# Designing a minibinder against RelE

Our target is the addiction module toxin RelE, from Bacillales.

Target sequence: MSEGEIEQSRKFVELSSFTSAWRQLGLTEDDLLELETILMKSPKAAPVIRGTGGLRKIRFAPSHTNKGKSGSYRVTYLDIDQEFLIILLVVFNKSESDNLSQAERNNLKKIVERLKTYYGGD

Starting minibinder: EEESEESEEERRRRERREVERFRRAQRREVKRLVREARRRRRGRPPGEGAAEDFRRFMREAMAFTRENAPPALGGRYRIVLDEDDLRAFFGQ

Predicted complex (target, then binder):
Amino acid sequence: MSEGEIEQSRKFVELSSFTSAWRQLGLTEDDLLELETILMKSPKAAPVIRGTGGLRKIRFAPSHTNKGKSGSYRVTYLDIDQEFLIILLVVFNKSESDNLSQAERNNLKKIVERLKTYYGGD
Amino acid sequence: EEESEESEEERRRRERREVERFRRAQRREVKRLVREARRRRRGRPPGEGAAEDFRRFMREAMAFTRENAPPALGGRYRIVLDEDDLRAFFGQ
Repeated sequence: MSEGEIEQSRKFVELSSFTSAWRQLGLTEDDLLELETILMKSPKAAPVIRGTGGLRKIRFAPSHTNKGKSGSYRVTYLDIDQEFLIILLVVFNKSESDNLSQAERNNLKKIVERLKTYYGGD
Repeated sequence: EEESEESEEERRRRERREVERFRRAQRREVKRLVREARRRRRGRPPGEGAAEDFRRFMREAMAFTRENAPPALGGRYRIVLDEDDLRAFFGQ
């Protein structure tokens, strides 16, 4: 029961671009596990970004710092209830950039719209 | 004969190497599974059966992960995809 319960309750997918940005920002595997724990507790607490078709943005401040620099990060993700699935899409440091480029926004919007057509109650 | 104890630094380095080997193997398996899904979906309308194919993909990728992941990952696993991989199921 516990093995199947864990499998069905929490699944995470990262886009490879998220993985690369996470590493480039100096965030670690332990930081990512911390983020996952936060998201599993409250997957819908973060507000939806206007004009994106359902993407959410959460503030993330890792509690562990190896570099002595502490930052406030923004993580963009999608929560798919029907699959118990969270897709991690974008991460950035607030001081450097807090908006997607128009091309990035358009690409993500297309993927989100497709997913919502399939999972959005039809 | 006394049992020798691996130093913390030696253990941490070994665990890092094991995780890196596993991550490379996982990425290779994910790409193989995505190729199989693309073949299965050839000729099907976009979106038709997509969630079922994605569930199958996730089940197979997670099974590989559970079977091959080193203990250092602590049983919490994630799958890394690029945007093209997602398009195999939900895009054009």

All structures here, and all verdicts on whether a mutation strengthens, weakens or maintains binding, are computed rather than measured.

## 1. A50Y/F90K

We begin with A50Y/F90K, in the binder's second and third helices, and the design scores below our starting baseline. Binder Phe90 rests against target Leu115 and Tyr119, whereas Lys90 lies beside the target's positive Arg114. Binder Tyr50 finds no lasting partner, and the contacts along its helix rearrange. Trading hydrophobic packing for charge repulsion is a plausible cost, though we cannot separate the two mutations.

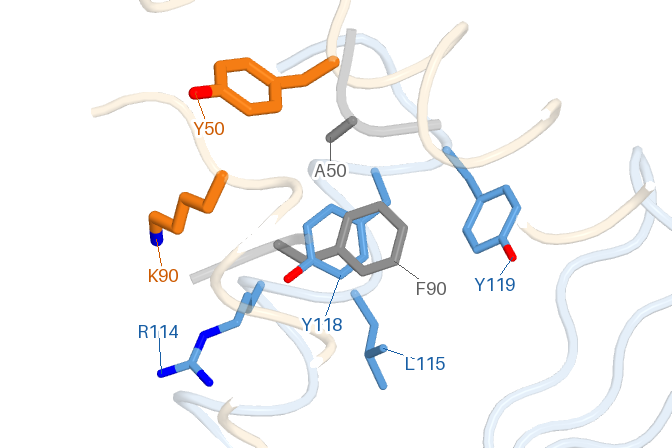
F90K/A50Y, with old side chains in gray, new ones in orange, and target Arg114, Leu115, Tyr118 and Tyr119 in blue. In every panel, a dashed line is a polar contact in that particular model; the description keeps to bonds found in a majority of the models.

## 2. V30I/R42A

With V30I/R42A, predicted affinity is about the same. These positions, in the binder's first helix and a loop, have no stable hold on the target before or after mutation. We keep the baseline.

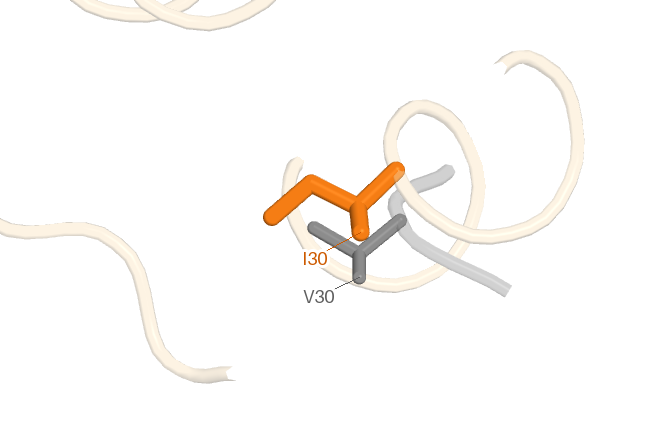
V30I, with no target residue near enough to draw.

## 3. R78V/F90K

Next comes R78V/F90K, which scores below the baseline. Arg78, on the binder's strand, lies against target Phe12, Glu14 and Leu32, and forms salt bridges with Glu14 and Glu29. A short, neutral valine retains only the packing against Glu14. Meanwhile binder Lys90 again approaches target Arg114, and the binder shifts position. Either mutation could be responsible.

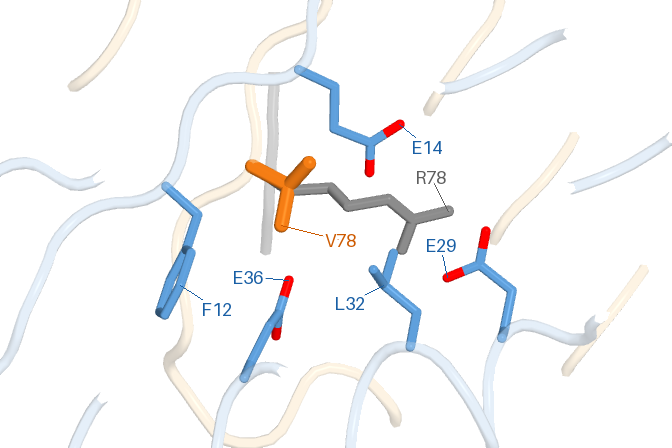
R78V beside target Phe12, Glu14, Glu29, Leu32 and Glu36.

## 4. R23N/G91Y

For R23N/G91Y, predicted affinity is lower. In the binder's first helix, Arg23 makes a salt bridge to target Glu29, which asparagine only grazes. Near the binder's tail, Tyr91 gains packing against target Lys110, Ile111 and Arg114, plus a hydrogen bond to the Ile111 backbone. Notice that added contacts guarantee nothing: the lost charge pair may matter more, or the tail may need glycine's flexibility.

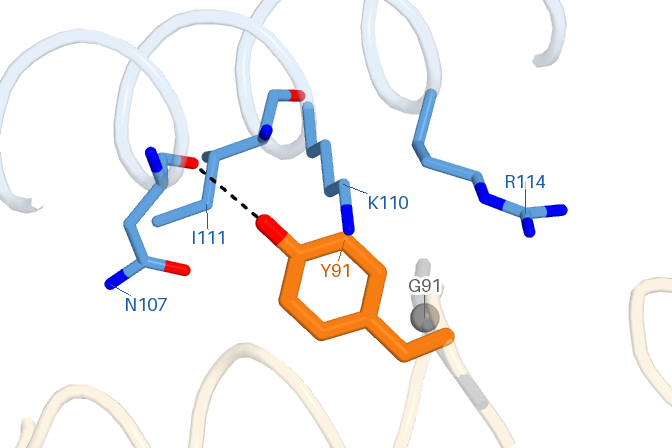
G91Y with target Asn107, Lys110, Ile111 and Arg114.

## 5. G49N/G91A

The loop mutations G49N/G91A score level with the baseline and are not kept. Binder position 49 stays unengaged, while Ala91 merely brushes target Arg114 and Tyr118. So glycine seems dispensable at 91, which points to the lost salt bridge or the bulky tyrosine in the previous design.

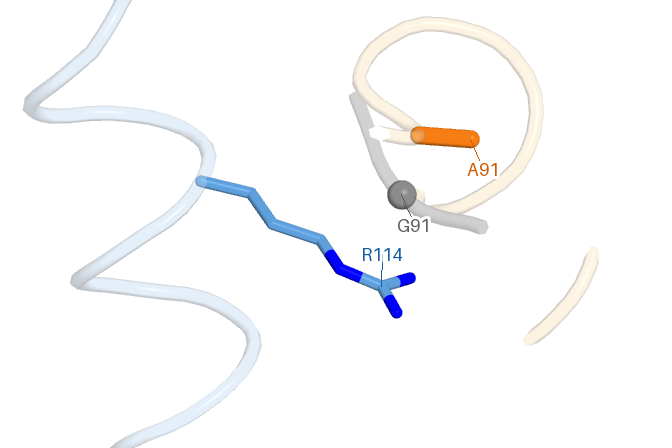
G91A near target Arg114.

## 6. R76F/V80R

Now take R76F/V80R, which scores below the baseline. In the loop before the binder's strand, Phe76 keeps contact with target Leu33 and adds Met40, but cannot make arginine's hydrogen bond to Thr37. On the strand, Arg80 gains salt bridges to target Glu14 and Glu29, and exchanges packing against Ser16 for Thr19. Those glutamates already have arginine partners in the baseline, so another may add too little to cover the losses.

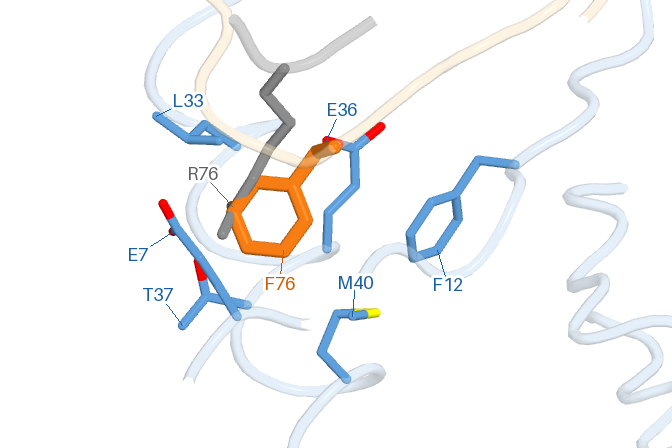
R76F among target Glu7, Phe12, Leu33, Glu36, Thr37 and Met40.

## 7. P45A/M62F

P45A/M62F leaves predicted affinity essentially unchanged. Binder loop position 45 remains out of contact. In the second helix, Phe62 reaches target Lys11 and Val13, where methionine has no consistent partner. That extra packing brings no evident benefit in this pairing, and the baseline stands.

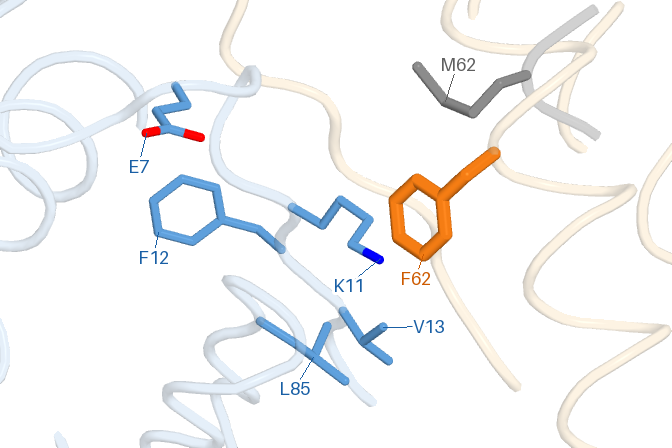
M62F with target Glu7, Lys11, Phe12, Val13 and Leu85.

## 8. E52D/R55W

E52D/R55W, both in the second helix, scores far below the baseline. Beforehand, binder Arg55 leans on target Glu83 and forms a salt bridge with it, while binder Glu52 has no regular partner. Afterward, the binder cannot be placed reliably, so we have no new contacts to read. Replacing a paired charge with a bulky ring is the likelier cause, but that is an inference.

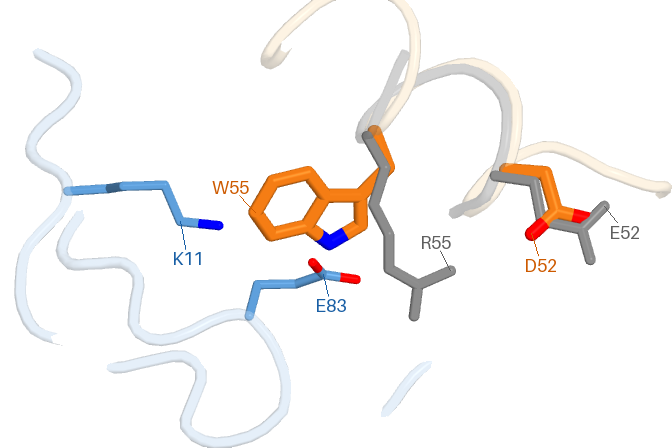
R55W/E52D laid onto the earlier design's pose, with target Lys11 and Glu83.

## 9. P46D/E52K

With P46D/E52K, the design roughly ties the baseline, which we retain. Neither the loop position nor the helix position engages the target steadily, before or after. Since binder position 52 appears to tolerate even a charge reversal, R55W looks more suspect in design 8.

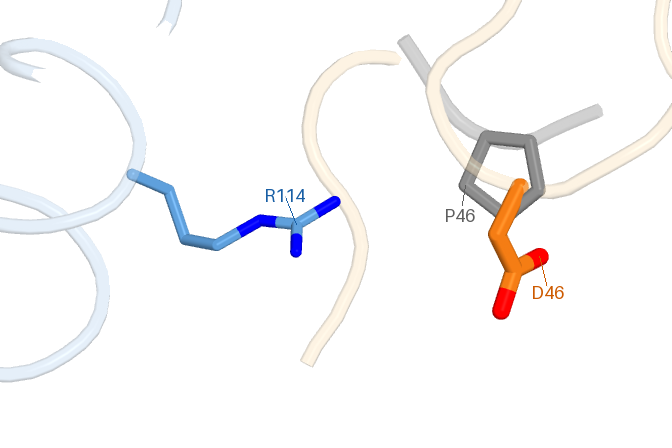
P46D and target Arg114.

## 10. L81P/L86V

Predicted affinity is far lower for L81P/L86V. Leu81, on the binder's strand, touches target Val13 and makes backbone hydrogen bonds with Glu14 and Ser16. Leu86, in the binder's third helix, meets target Leu15. After mutation, no trustworthy arrangement of the complex emerges. Proline lacks an amide hydrogen and fits strands poorly, so it probably disrupts the pairing, although the shorter valine may contribute.

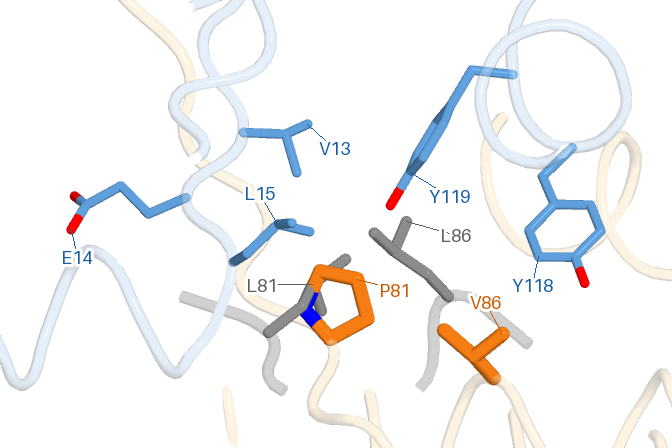
L81P/L86V with target Val13, Glu14, Leu15, Tyr118 and Tyr119.

## 11. Y77S/D82T

Y77S/D82T scores above the baseline, and we carry both mutations forward. On the binder's strand, Ser77 lightly touches target Phe12, where tyrosine has no persistent contact. Just past the strand, Thr82 skims target Leu15 as well as Ser16, which aspartate already grazes. Such faint contacts do not explain the gain. Threonine favors extended backbones and might support the strand, but neither mutation is tested alone.

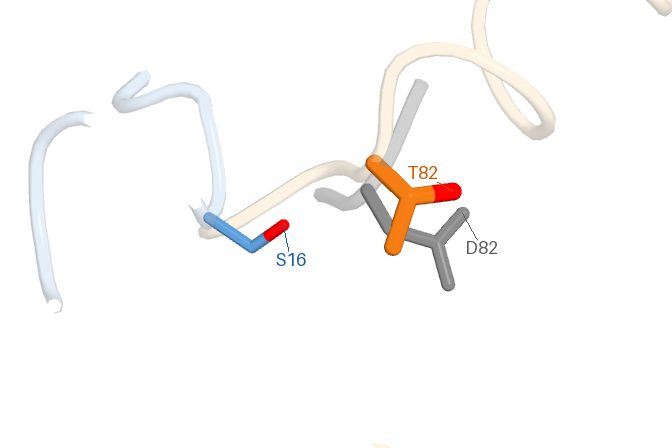
D82T beside target Ser16.

## 12. M62F/G74V

On that background we try M62F/G74V, and predicted affinity is higher, making this our new baseline. Binder Met62 by now touches target Lys11; phenylalanine extends across Lys11, Phe12, Val13 and Leu85, a largely hydrophobic patch suited to a ring. In the binder's loop, Val74 gives up glycine's glancing contact with target Leu33.

Other contacts move too. Binder Phe54 leaves target Leu85 for Leu115 and Tyr118, and binder Val19 reaches target Glu29. Binder Ala51 loses target Tyr119, and binder Arg55 loses its salt bridge. Recall that M62F brings no gain in design 7, so the benefit may depend on Val74 or on the mutations already adopted.

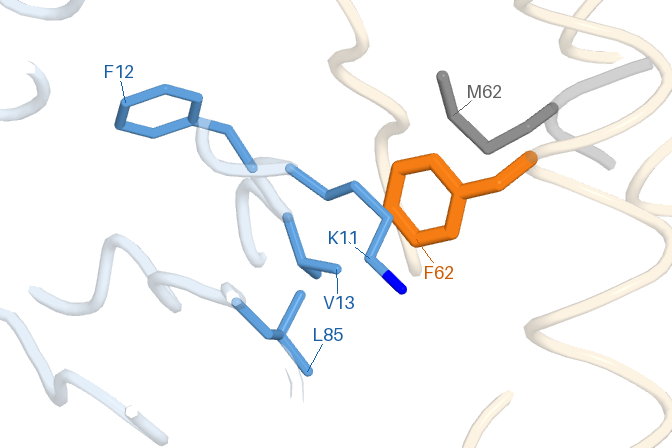
M62F against target Lys11, Phe12, Val13 and Leu85.

## 13. V19I/R76L

V19I/R76L scores below this baseline. Ile19, in the binder's first helix, meets target Glu29 just as valine does. Binder Arg76 has more to lose: packing against target Leu33 and Met40, a salt bridge to Glu36, and hydrogen bonds to Thr37 and the Leu33 backbone. Leucine nestles against target Phe12, Glu36 and Met40 but supplies none of those polar bonds, which probably explains the drop. Binder Phe62, Leu73 and Arg78 also lose some packing.

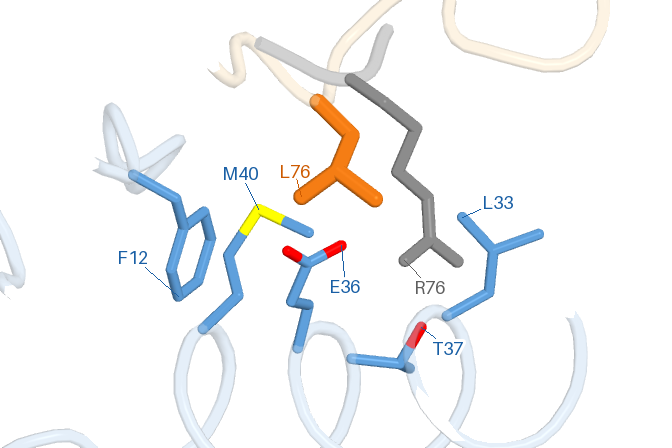
R76L with target Phe12, Leu33, Glu36, Thr37 and Met40.

## 14. R44K/R76L

For R44K/R76L, predicted affinity is lower. Binder loop position 44 has no lasting target contact with either side chain. Leu76 behaves as before, and binder Leu73 and Arg78 again lose their packing against target Leu33 and Glu36, respectively. The shared mutation is the natural suspect.

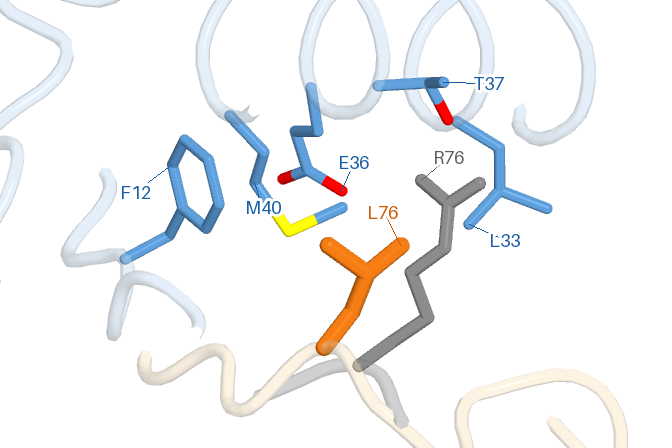
R76L beside target Phe12, Leu33, Glu36, Thr37 and Met40.

## 15. E1S/R76L

The pair E1S/R76L scores below the baseline. The binder's first residue stays clear of the target, and Leu76 now settles against target Phe12 and Leu33. Binder Val19, Leu73 and Arg78 all shed contacts. Leucine finds different neighbors here, yet these too seem a poor substitute for arginine's polar bonds.

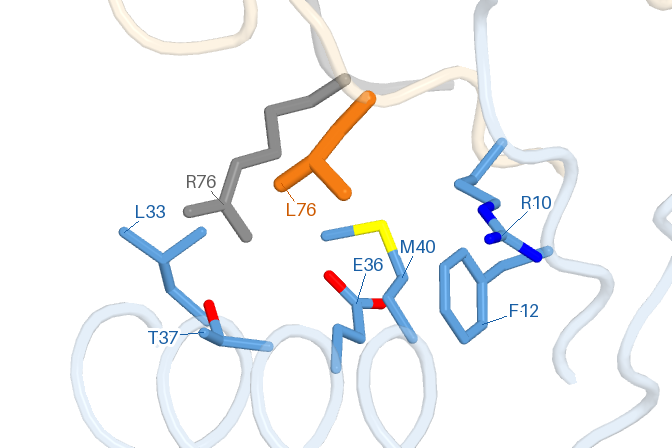
R76L among target Arg10, Phe12, Leu33, Glu36, Thr37 and Met40.

## 16. V19I/R66E

With V19I/R66E, predicted affinity holds about steady, and the baseline stays. Binder Ile19 preserves the contact with target Glu29, and Glu66, in the second helix, only just reaches target Lys11. Isoleucine thus looks tolerated, strengthening the case against R76L in design 13.

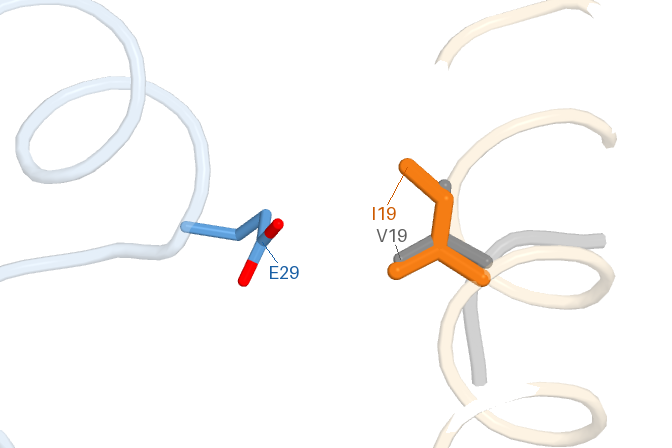
V19I next to target Glu29.

## 17. R56E/R76L

R56E/R76L scores far below the baseline. Binder Leu76 again replaces the polar bonds with packing against target Phe12, Glu36 and Met40. Position 56, in the binder's second helix, has no stable target partner with either charge, so the contacts leave the larger drop unexplained.

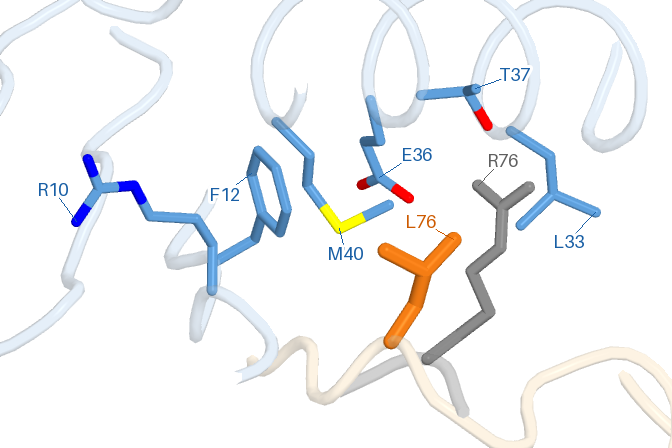
R76L with target Arg10, Phe12, Leu33, Glu36, Thr37 and Met40.

## What this target wants from a binder

Our best is design 12, carrying M62F/G74V/Y77S/D82T, and its predicted affinity is far higher than that of the start.

Final sequence: EEESEESEEERRRRERREVERFRRAQRREVKRLVREARRRRRGRPPGEGAAEDFRRFMREAFAFTRENAPPALVGRSRIVLTEDDLRAFFGQ

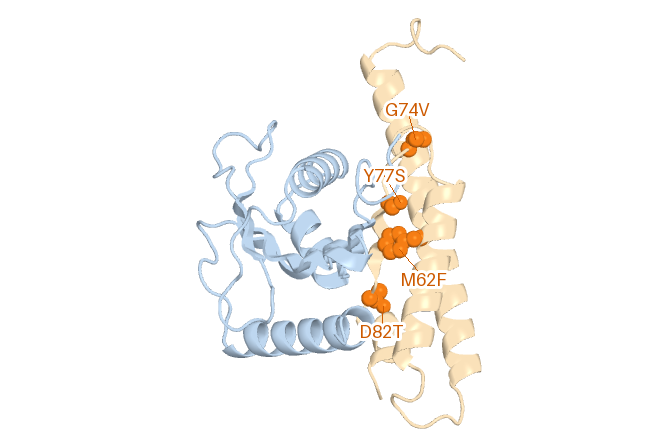
The whole final complex, with the target pale blue, the binder pale orange, and side chains that differ from the start as orange spheres.

The confidently modelled interface centers on a strand, in which binder Ser77, Ile79 and Leu81 pair with the backbone of target Phe12, Glu14 and Ser16. The predictions favor serine at 77 together with threonine at 82.

Around that strand, they favor arginines at binder positions 23, 76 and 78, facing target Glu14, Glu29 and Glu36, with the strongest evidence at 76. They also favor aromatic rings on the hydrophobic patches: binder Phe62, adopted together with Val74, by target Val13 and Leu85, and binder Phe54 and Phe90 by target Leu115 and Tyr118.

Bearing in mind that every mutation comes paired, the predictions argue against proline in the binder's strand, hydrophobic replacements at 76 or 78, tryptophan at 55, and a positive charge at 90 beside target Arg114.